Mutating a minibinder against NusG

The target was the bacterial transcription termination/antitermination protein NusG.

Target sequence: MKYYIVQAYSGFENKVKASLQERIRNNAMDQYFGEILVPSENVTATRGGKQRLESRKFYPGYVFVQMEMNDTTWHMVKDTPKVTGFLGDQNPTPVPQKEVDTIKRQIEGTGIAPRPKVNFEVNDQVKVVDGAFANFTGVVEDVRPERQKIKVLVTIFGRPTAVELGYNQVEKITA

Starting binder sequence: SSSERRKRRRIRALDREMEALEEEFEEAMEEFKRRQAENGDDDEDDWYDYTYELEDIFARYQLLMRYRQYVEALQ

Predicted complex (target, then binder):
């Protein structure tokens, strides 16, 4: 069995997992299916000065399904409510085992050590060290020390993109 | 060969998805700019949600890019 990426409406990933599991059981197809992964973690986010526990999906809209691929299993998954299809449509490529292993490690945890207090100023050059933009460099455009947030201009897809990052997500670049 | 044709079809499908994600990223940026221009305010919760949306789109793009490299390397 190999893993495949199944596309679902955003926000319905866990419902798709549950529905597919039920359909597998009801149709006695357990021998053709393995794990169903919805990669996510619980994170604490600060909003309006309050901390909130939020579920953050690593890949919103993607459900990873371990299965034997054939016409029957393809249609069973495709016909599951809130599924839009497979990545690759009628010729889905299996996800490489290396990528599956990475996803499973992400699910197990992503610890980020607190950074020492550092003051940022507008026009400081910074490197992103956490999040999807990790390893990108950018320039500080605005500083909100009371919330430990900065707005950083980062070039994504060749476009200057302003994003809001926490102090713990960036490091100053030293000359 | 049939192997090379399947490889090219898979790569084209990945390229279409990556293009769609890039468009989604741009649309999210333009929508946020439009909201800011209309409201004239700089709400911190809006910035958090916006940044999170961009990160989600880009994480999916990065996954597909690595996947494309893998497919391209197949024999």
């Amino acid at each position: 069995m190999k893993y495949y990426i199944v596309q679902a409406y955003s926000g319905f990933e866990n419902k798709v997992k549950a529905s597919l599991q039920e359909r597998i059981r009801n149709n006695a197809m357990d021998q053709y299916f393995g794990e169903i992964l919805v990669p996510s973690e619980n994170v604490t986010a600060t909003r309006g000065g309050k901390q909130r526990l939020e579920s953050r999906k690593f890949y919103p809209g993607y459900v990873f399904v371990q299965m034997e691929m054939n016409d029957t299993t393809w249609h069973m998954v495709k016909d599951t409510p809130k599924v839009t299809g497979f990545l690759g449509d009628q010729n889905p490529t299996p996800v490489p085992q290396k990528e599956v292993d990475t996803i499973k490690r992400q699910i197990e945890g992503t610890g980020i050590a607190p950074r020492p207090k550092v003051n940022f100023e507008v026009n400081d050059q910074v490197k992103v060290v956490d999040g999807a933009f990790a390893n990108f460099t950018g320039v500080v455009e605005d500083v909100r020390p009371e919330r430990q947030k900065i707005k950083v201009l980062v070039t994504i897809f060749g476009r200057p993109t302003a994003v809001e990052l926490g102090y713990n997500q960036v490091e100053k670049i030293t000359a | 060969s049939s192997s090379e044709r399947r490889k090219r079809r898979r790569i084209r499908a990945l390229d279409r998805e990556m293009e769609a994600l890039e468009e989604e990223f741009e649309e999210a940026m333009e929508e946020f700019k439009r909201r800011q221009a209309e409201n004239g305010d700089d709400d911190e919760d809006d910035w958090y949600d916006y940044t999170y949306e961009l990160e989600d789109i880009f994480a999916r793009y990065q996954l597909l890019m690595r996947y494309r490299q893998y497919v391209e390397a197949l024999q």

All structures and binding effects here were computed rather than measured, and they may be mistaken.

The first variant was T51R, in the binder's second helix. T51 rested against the target's V163 and hydrogen-bonded to the backbone of E164. The mutation was predicted to impair binding, and the starting design remained the baseline. The complex could no longer be modelled with confidence. A long, charged arginine probably could not fit where a small hydroxyl-bearing residue lay close against a target strand.

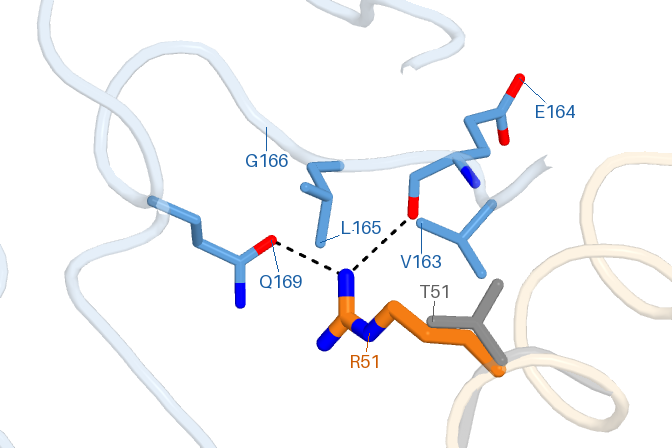
T51R beside target V163, E164 and L165, with the old side chain gray, the new one orange and target residues blue. Dashes in these pictures mark polar contacts in a single prediction; the text goes by what most predictions agree on, which may be fewer bonds.

R66H, farther along the same helix, replaced an arginine that formed a salt bridge with the target's E99. Computed binding was essentially unchanged, and the mutation was not kept. Histidine still touched E99 but made no salt bridge, suggesting that the charge pair contributed little.

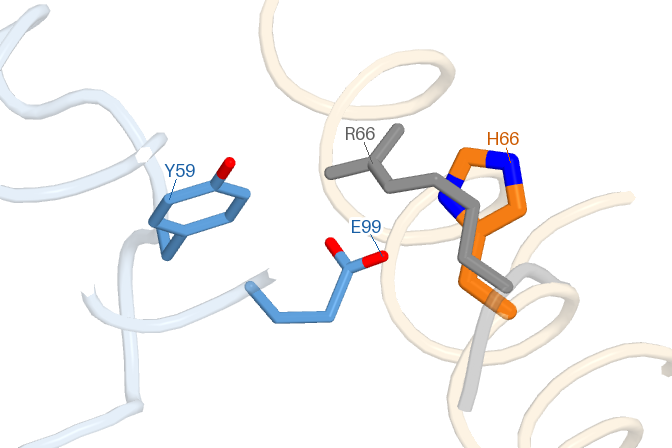
R66H with target Y59 and E99.

R66I put a hydrophobic residue in place of that same arginine and its link to target E99. This variant was level with the baseline by the score and was set aside. Isoleucine also lay against E99. Its tolerance supported the inference that this position did not need a positive charge.

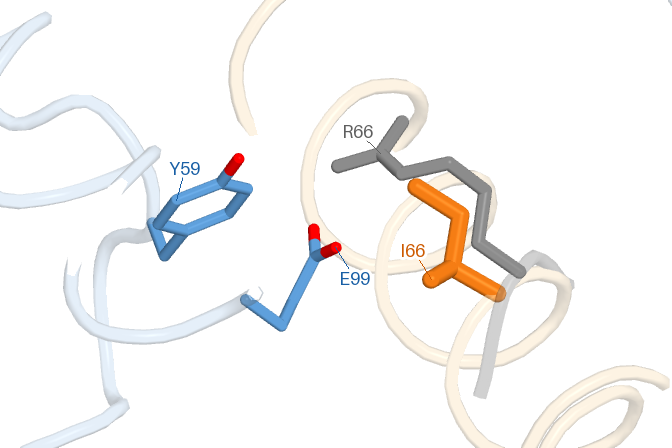
R66I with target Y59 and E99.

R60I changed a second-helix arginine that contacted the target's Y59, P60 and Y62 and hydrogen-bonded to the P60 backbone. The variant performed about as well as the baseline in silico and was not adopted. Isoleucine kept the contacts with target P60 and Y62 without the hydrogen bond. Nonpolar packing on those rings may have been an adequate substitute.

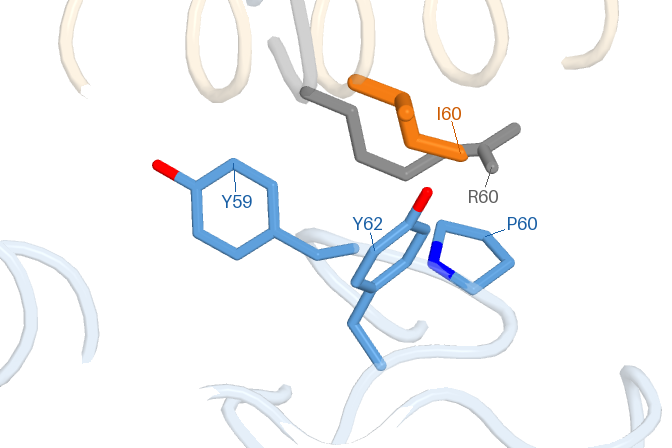
R60I near target Y59, P60 and Y62.

E22M+D49E altered both helices. In the first, E22 lay against the target's F157, and in the second, D49 formed a salt bridge with the target's R47. The pair was predicted to leave binding much as it was, so neither was kept. M22 still met F157, while E49 had no lasting contact with the target. The salt bridge seemed dispensable, although opposing effects of the two mutations could have cancelled.

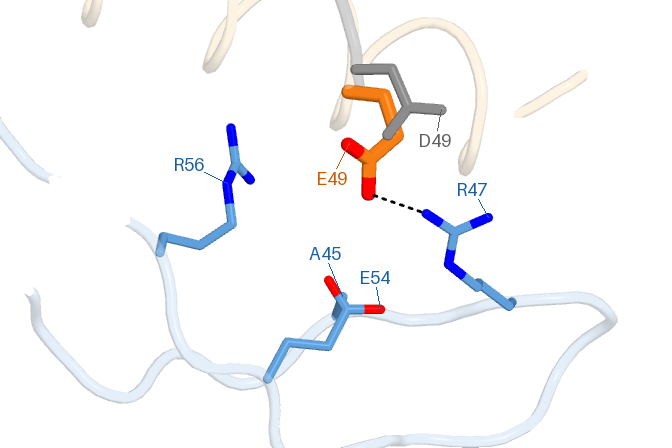
D49E with target A45, R47, E54 and R56.

L64F enlarged a second-helix leucine that touched the target's L87. Computed binding hardly moved, and the baseline stood. Phenylalanine reached target Y62 as well as L87, but the binder's L14 lost its own contact with L87, and its E17 and R60 lost hydrogen bonds. The larger ring apparently traded some contacts for others.

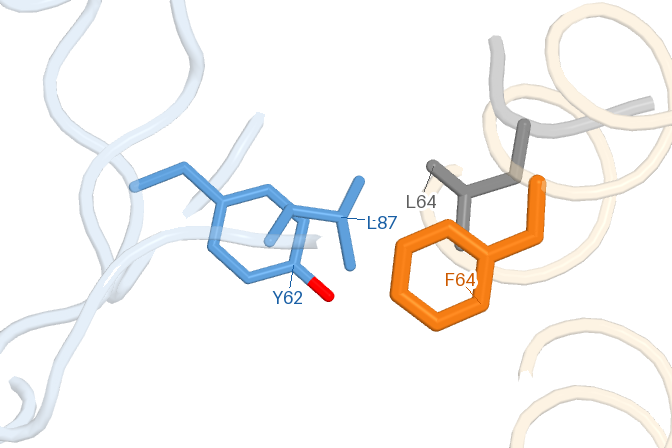
L64F with target Y62 and L87.

D49P replaced the aspartate paired with the target's R47. The variant underperformed badly in silico and was dropped. No reliable bound arrangement emerged. Since the variant containing D49E had lost the same salt bridge without apparent cost, the likelier cause was proline itself, which lacks a backbone NH and tends to disrupt a helix.

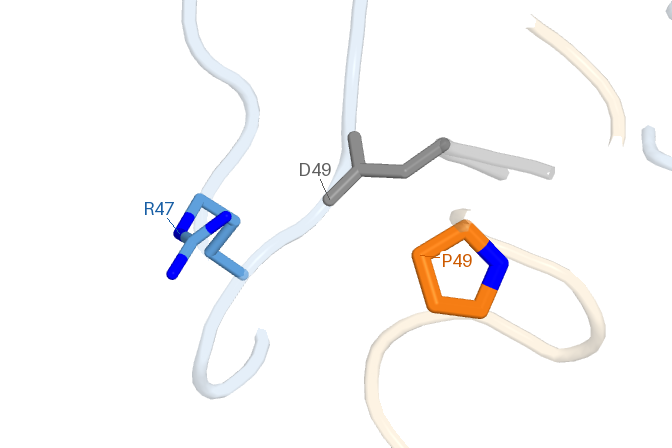
D49P near target R47.

E17R+F58Y came next. The binder's E17, in the first helix, hydrogen-bonded to target Q7 and touched L87. Its F58, in the second, sat in a hydrophobic patch formed by target F133, F136, I156 and F157. The pair was predicted to improve binding and became the new baseline.

The binder settled into a shifted position. Y58 kept the whole hydrophobic patch, as suits another aromatic ring, whereas R17 made no persistent contact. Binder R10 and L14 came away from target T93 and L87. Meanwhile, binder Y52 gained a contact with target F12, and binder E55 hydrogen-bonded to the backbone of target A132. The new placement may have seated the middle of the second helix better, but neither mutation was tested alone, so neither could be given the credit.

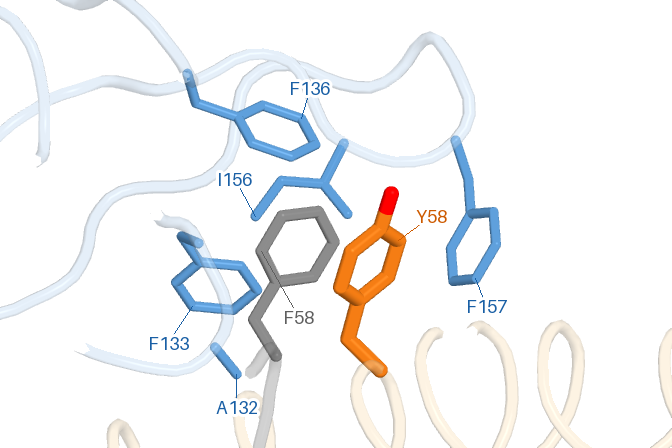
F58Y among target A132, F133, F136, I156 and F157.

L54Y+R66V changed two second-helix residues with only slight contacts in this baseline. L54 grazed the target's F133, T161 and V163, and R66 brushed its Y62. Computed binding went down, and both mutations were discarded. Y54 pressed more fully against the same residues, and V66 had no stable contact. The binder moved, losing the contact between its F25 and target F133 and the hydrogen bond from its E55 to target A132. Tyrosine may have crowded the patch, although the effect of R66V could not be separated out.

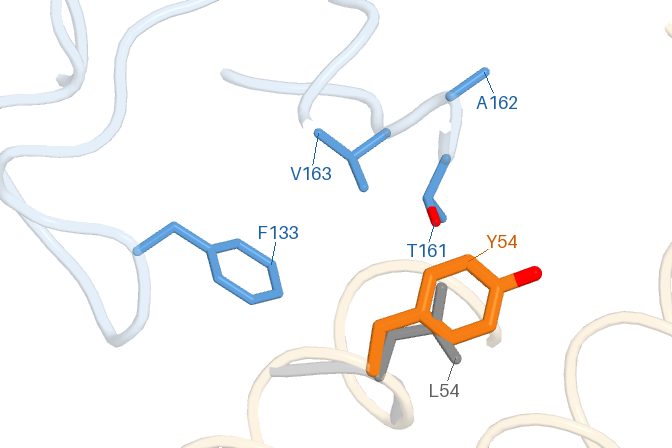
L54Y with target F133, T161, A162 and V163, the old binder superimposed on the new pose.

R60N shortened an arginine that by now had no consistent contact with the target. The variant was inferior by the score and was not retained. N60 hydrogen-bonded to the backbone of target P60 and touched Y62. The binder shifted and regained some contacts of the starting design, including its L14 with target L87, but its Y52 left target F12. The added contacts may have favored a less productive placement.

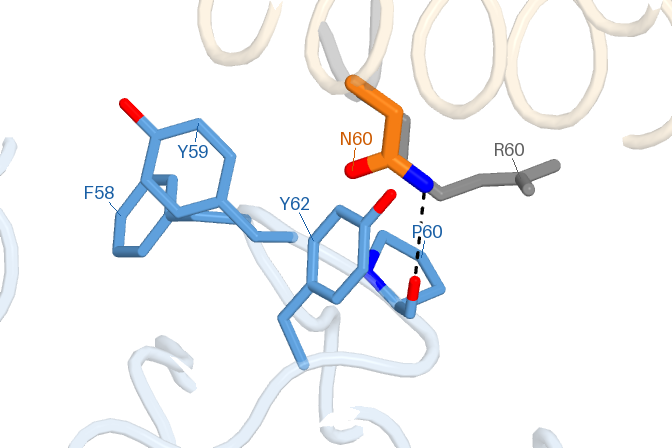
R60N near target F58, Y59, P60 and Y62, the old binder superimposed on the new pose.

Q62D introduced a negative charge in the second helix, where glutamine lightly touched the target's A132. It was predicted to impair binding, leaving the baseline in place. D62 made no sustained contact, and the binder moved again. Binder D49 and E55 formed salt bridges with target R47 and R56, but the Y52 contact with target F12 and the E55 hydrogen bond to target A132 disappeared. As with R60N, recovering older contacts did not seem to repay the loss of newer ones. Aspartate's poor helix propensity may also have mattered.

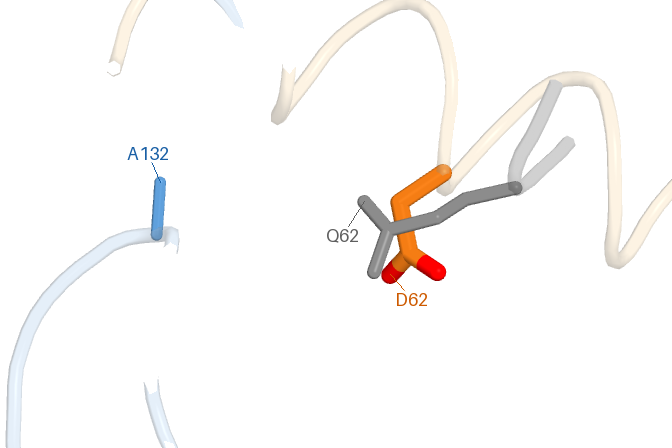
Q62D beside target A132.

M29V put a shorter, branched residue in the first helix, where methionine lay against the target's T161. This variant outperformed the baseline in silico and replaced it, with E17R and F58Y carried along. V29 only skimmed T161, and binder Y52 gained a contact with target K15. Removing bulk may have let the binder settle more comfortably, though the local contacts alone did not explain the gain.

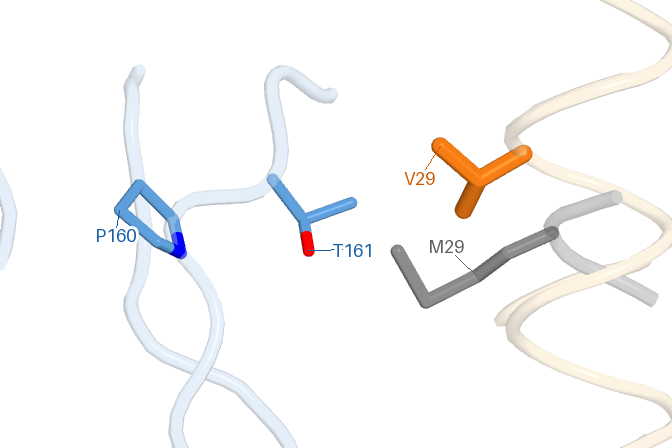
M29V with target P160 and T161.

T51W+A59R enlarged two small residues of the second helix. T51 hydrogen-bonded to the backbone of target E164, and A59 sat against target F12. Computed binding fell sharply, and the pair was rejected. W51 contacted target F133, V163 and L165 but gave up the hydrogen bond, while R59 lay on A132 instead of F12. The binder was displaced, with its F25 leaving target F133 and its Y52 leaving target F12 and K15. Either mutation could have been responsible. Taken with T51R, the result suggested that position 51 had little room for a large side chain.

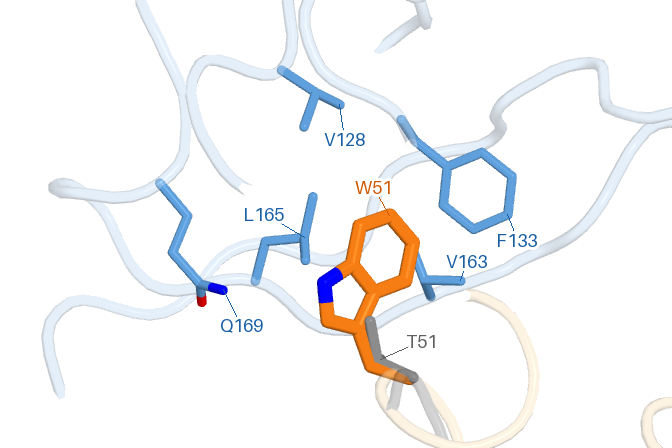
T51W with target V128, F133, V163, L165 and Q169, the old binder superimposed on the new pose.

Y50K+D56L also lay in the second helix. Y50 made glancing contact with the target's T161 and A162, and D56 formed a salt bridge with its K82. The variant was far inferior by the score and was not carried forward. The binder shifted, with K50 hydrogen-bonding to the backbone of target A162 and L56 lying against target F58 and P60. Binder Y52 lost target F12, K15 and K82 altogether. Leucine could not pair with the lysine's charge, which may have released this part of the helix.

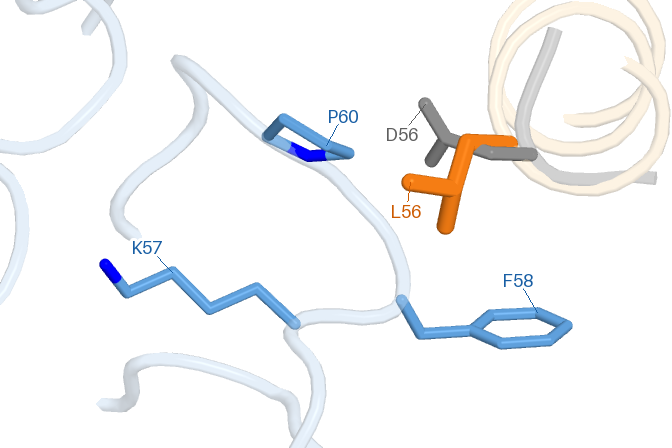
D56L near target K57, F58 and P60, the old binder superimposed on the new pose.

Y50K was then made alone, removing the ring that skirted target T161 and A162 while leaving binder D56 intact. It underperformed in silico, though less severely than the double mutant, and was not kept. K50 had no regular contact with the target, and binder Y52 lost target K15. The tyrosine may have helped to position the helix despite its slight contacts. The comparison also implied that D56L added to the damage, at least alongside Y50K.

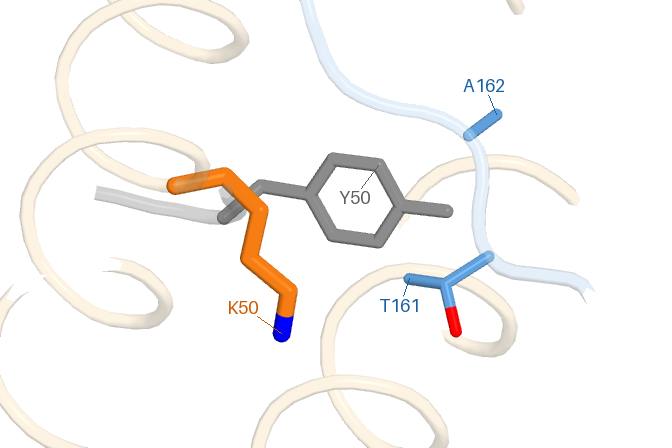
Y50K with target T161 and A162.

The best design overall was E17R+M29V+F58Y. It was far superior to the starting design by the score, and its interface was predicted with confidence.

Final binder sequence: SSSERRKRRRIRALDRRMEALEEEFEEAVEEFKRRQAENGDDDEDDWYDYTYELEDIYARYQLLMRYRQYVEALQ

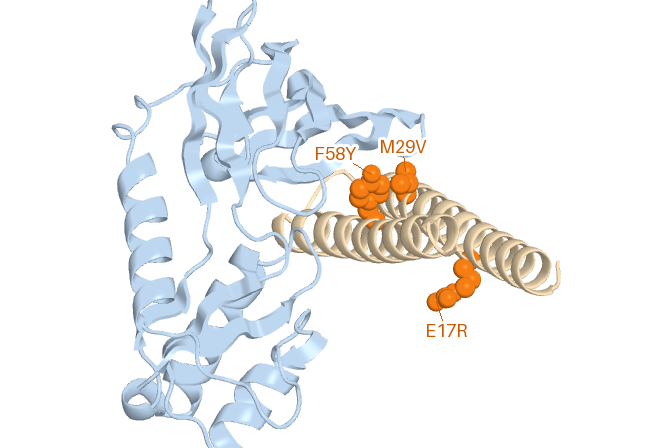
The final complex, with the target pale blue, the binder pale orange and the side chains that differ from the start shown as orange spheres.

Taken together, the predictions favored a binder that covered the target's hydrophobic patch at F133, F136, I156 and F157. Aromatic residues at binder positions 25 and 58 did this, supported by L54 and Y61, while binder W47 lay along target K151 and A162 to E164. Of these binder positions, only 54 and 58 were varied, so the importance of the others was inferred from their contacts. A second anchor placed binder Y52, E55 and a small A59 against target F12, with E55 also bonding to the A132 backbone. Acidic residues at binder positions 41, 44, 55 and 56 paired with target K151, R144, K15 and K82, respectively.

The predictions also favored a small hydrogen-bonding residue at binder position 51, valine over methionine at 29, and tyrosine over lysine at 50. They argued against proline at 49, asparagine at 60 and aspartate at 62 and, less certainly, against extra bulk at 54 or 59 and loss of the charge at 56. Position 66 tolerated varied side chains in the starting design. New contacts were generally not favored when they came at the expense of the hold on target F12, A132 and F133.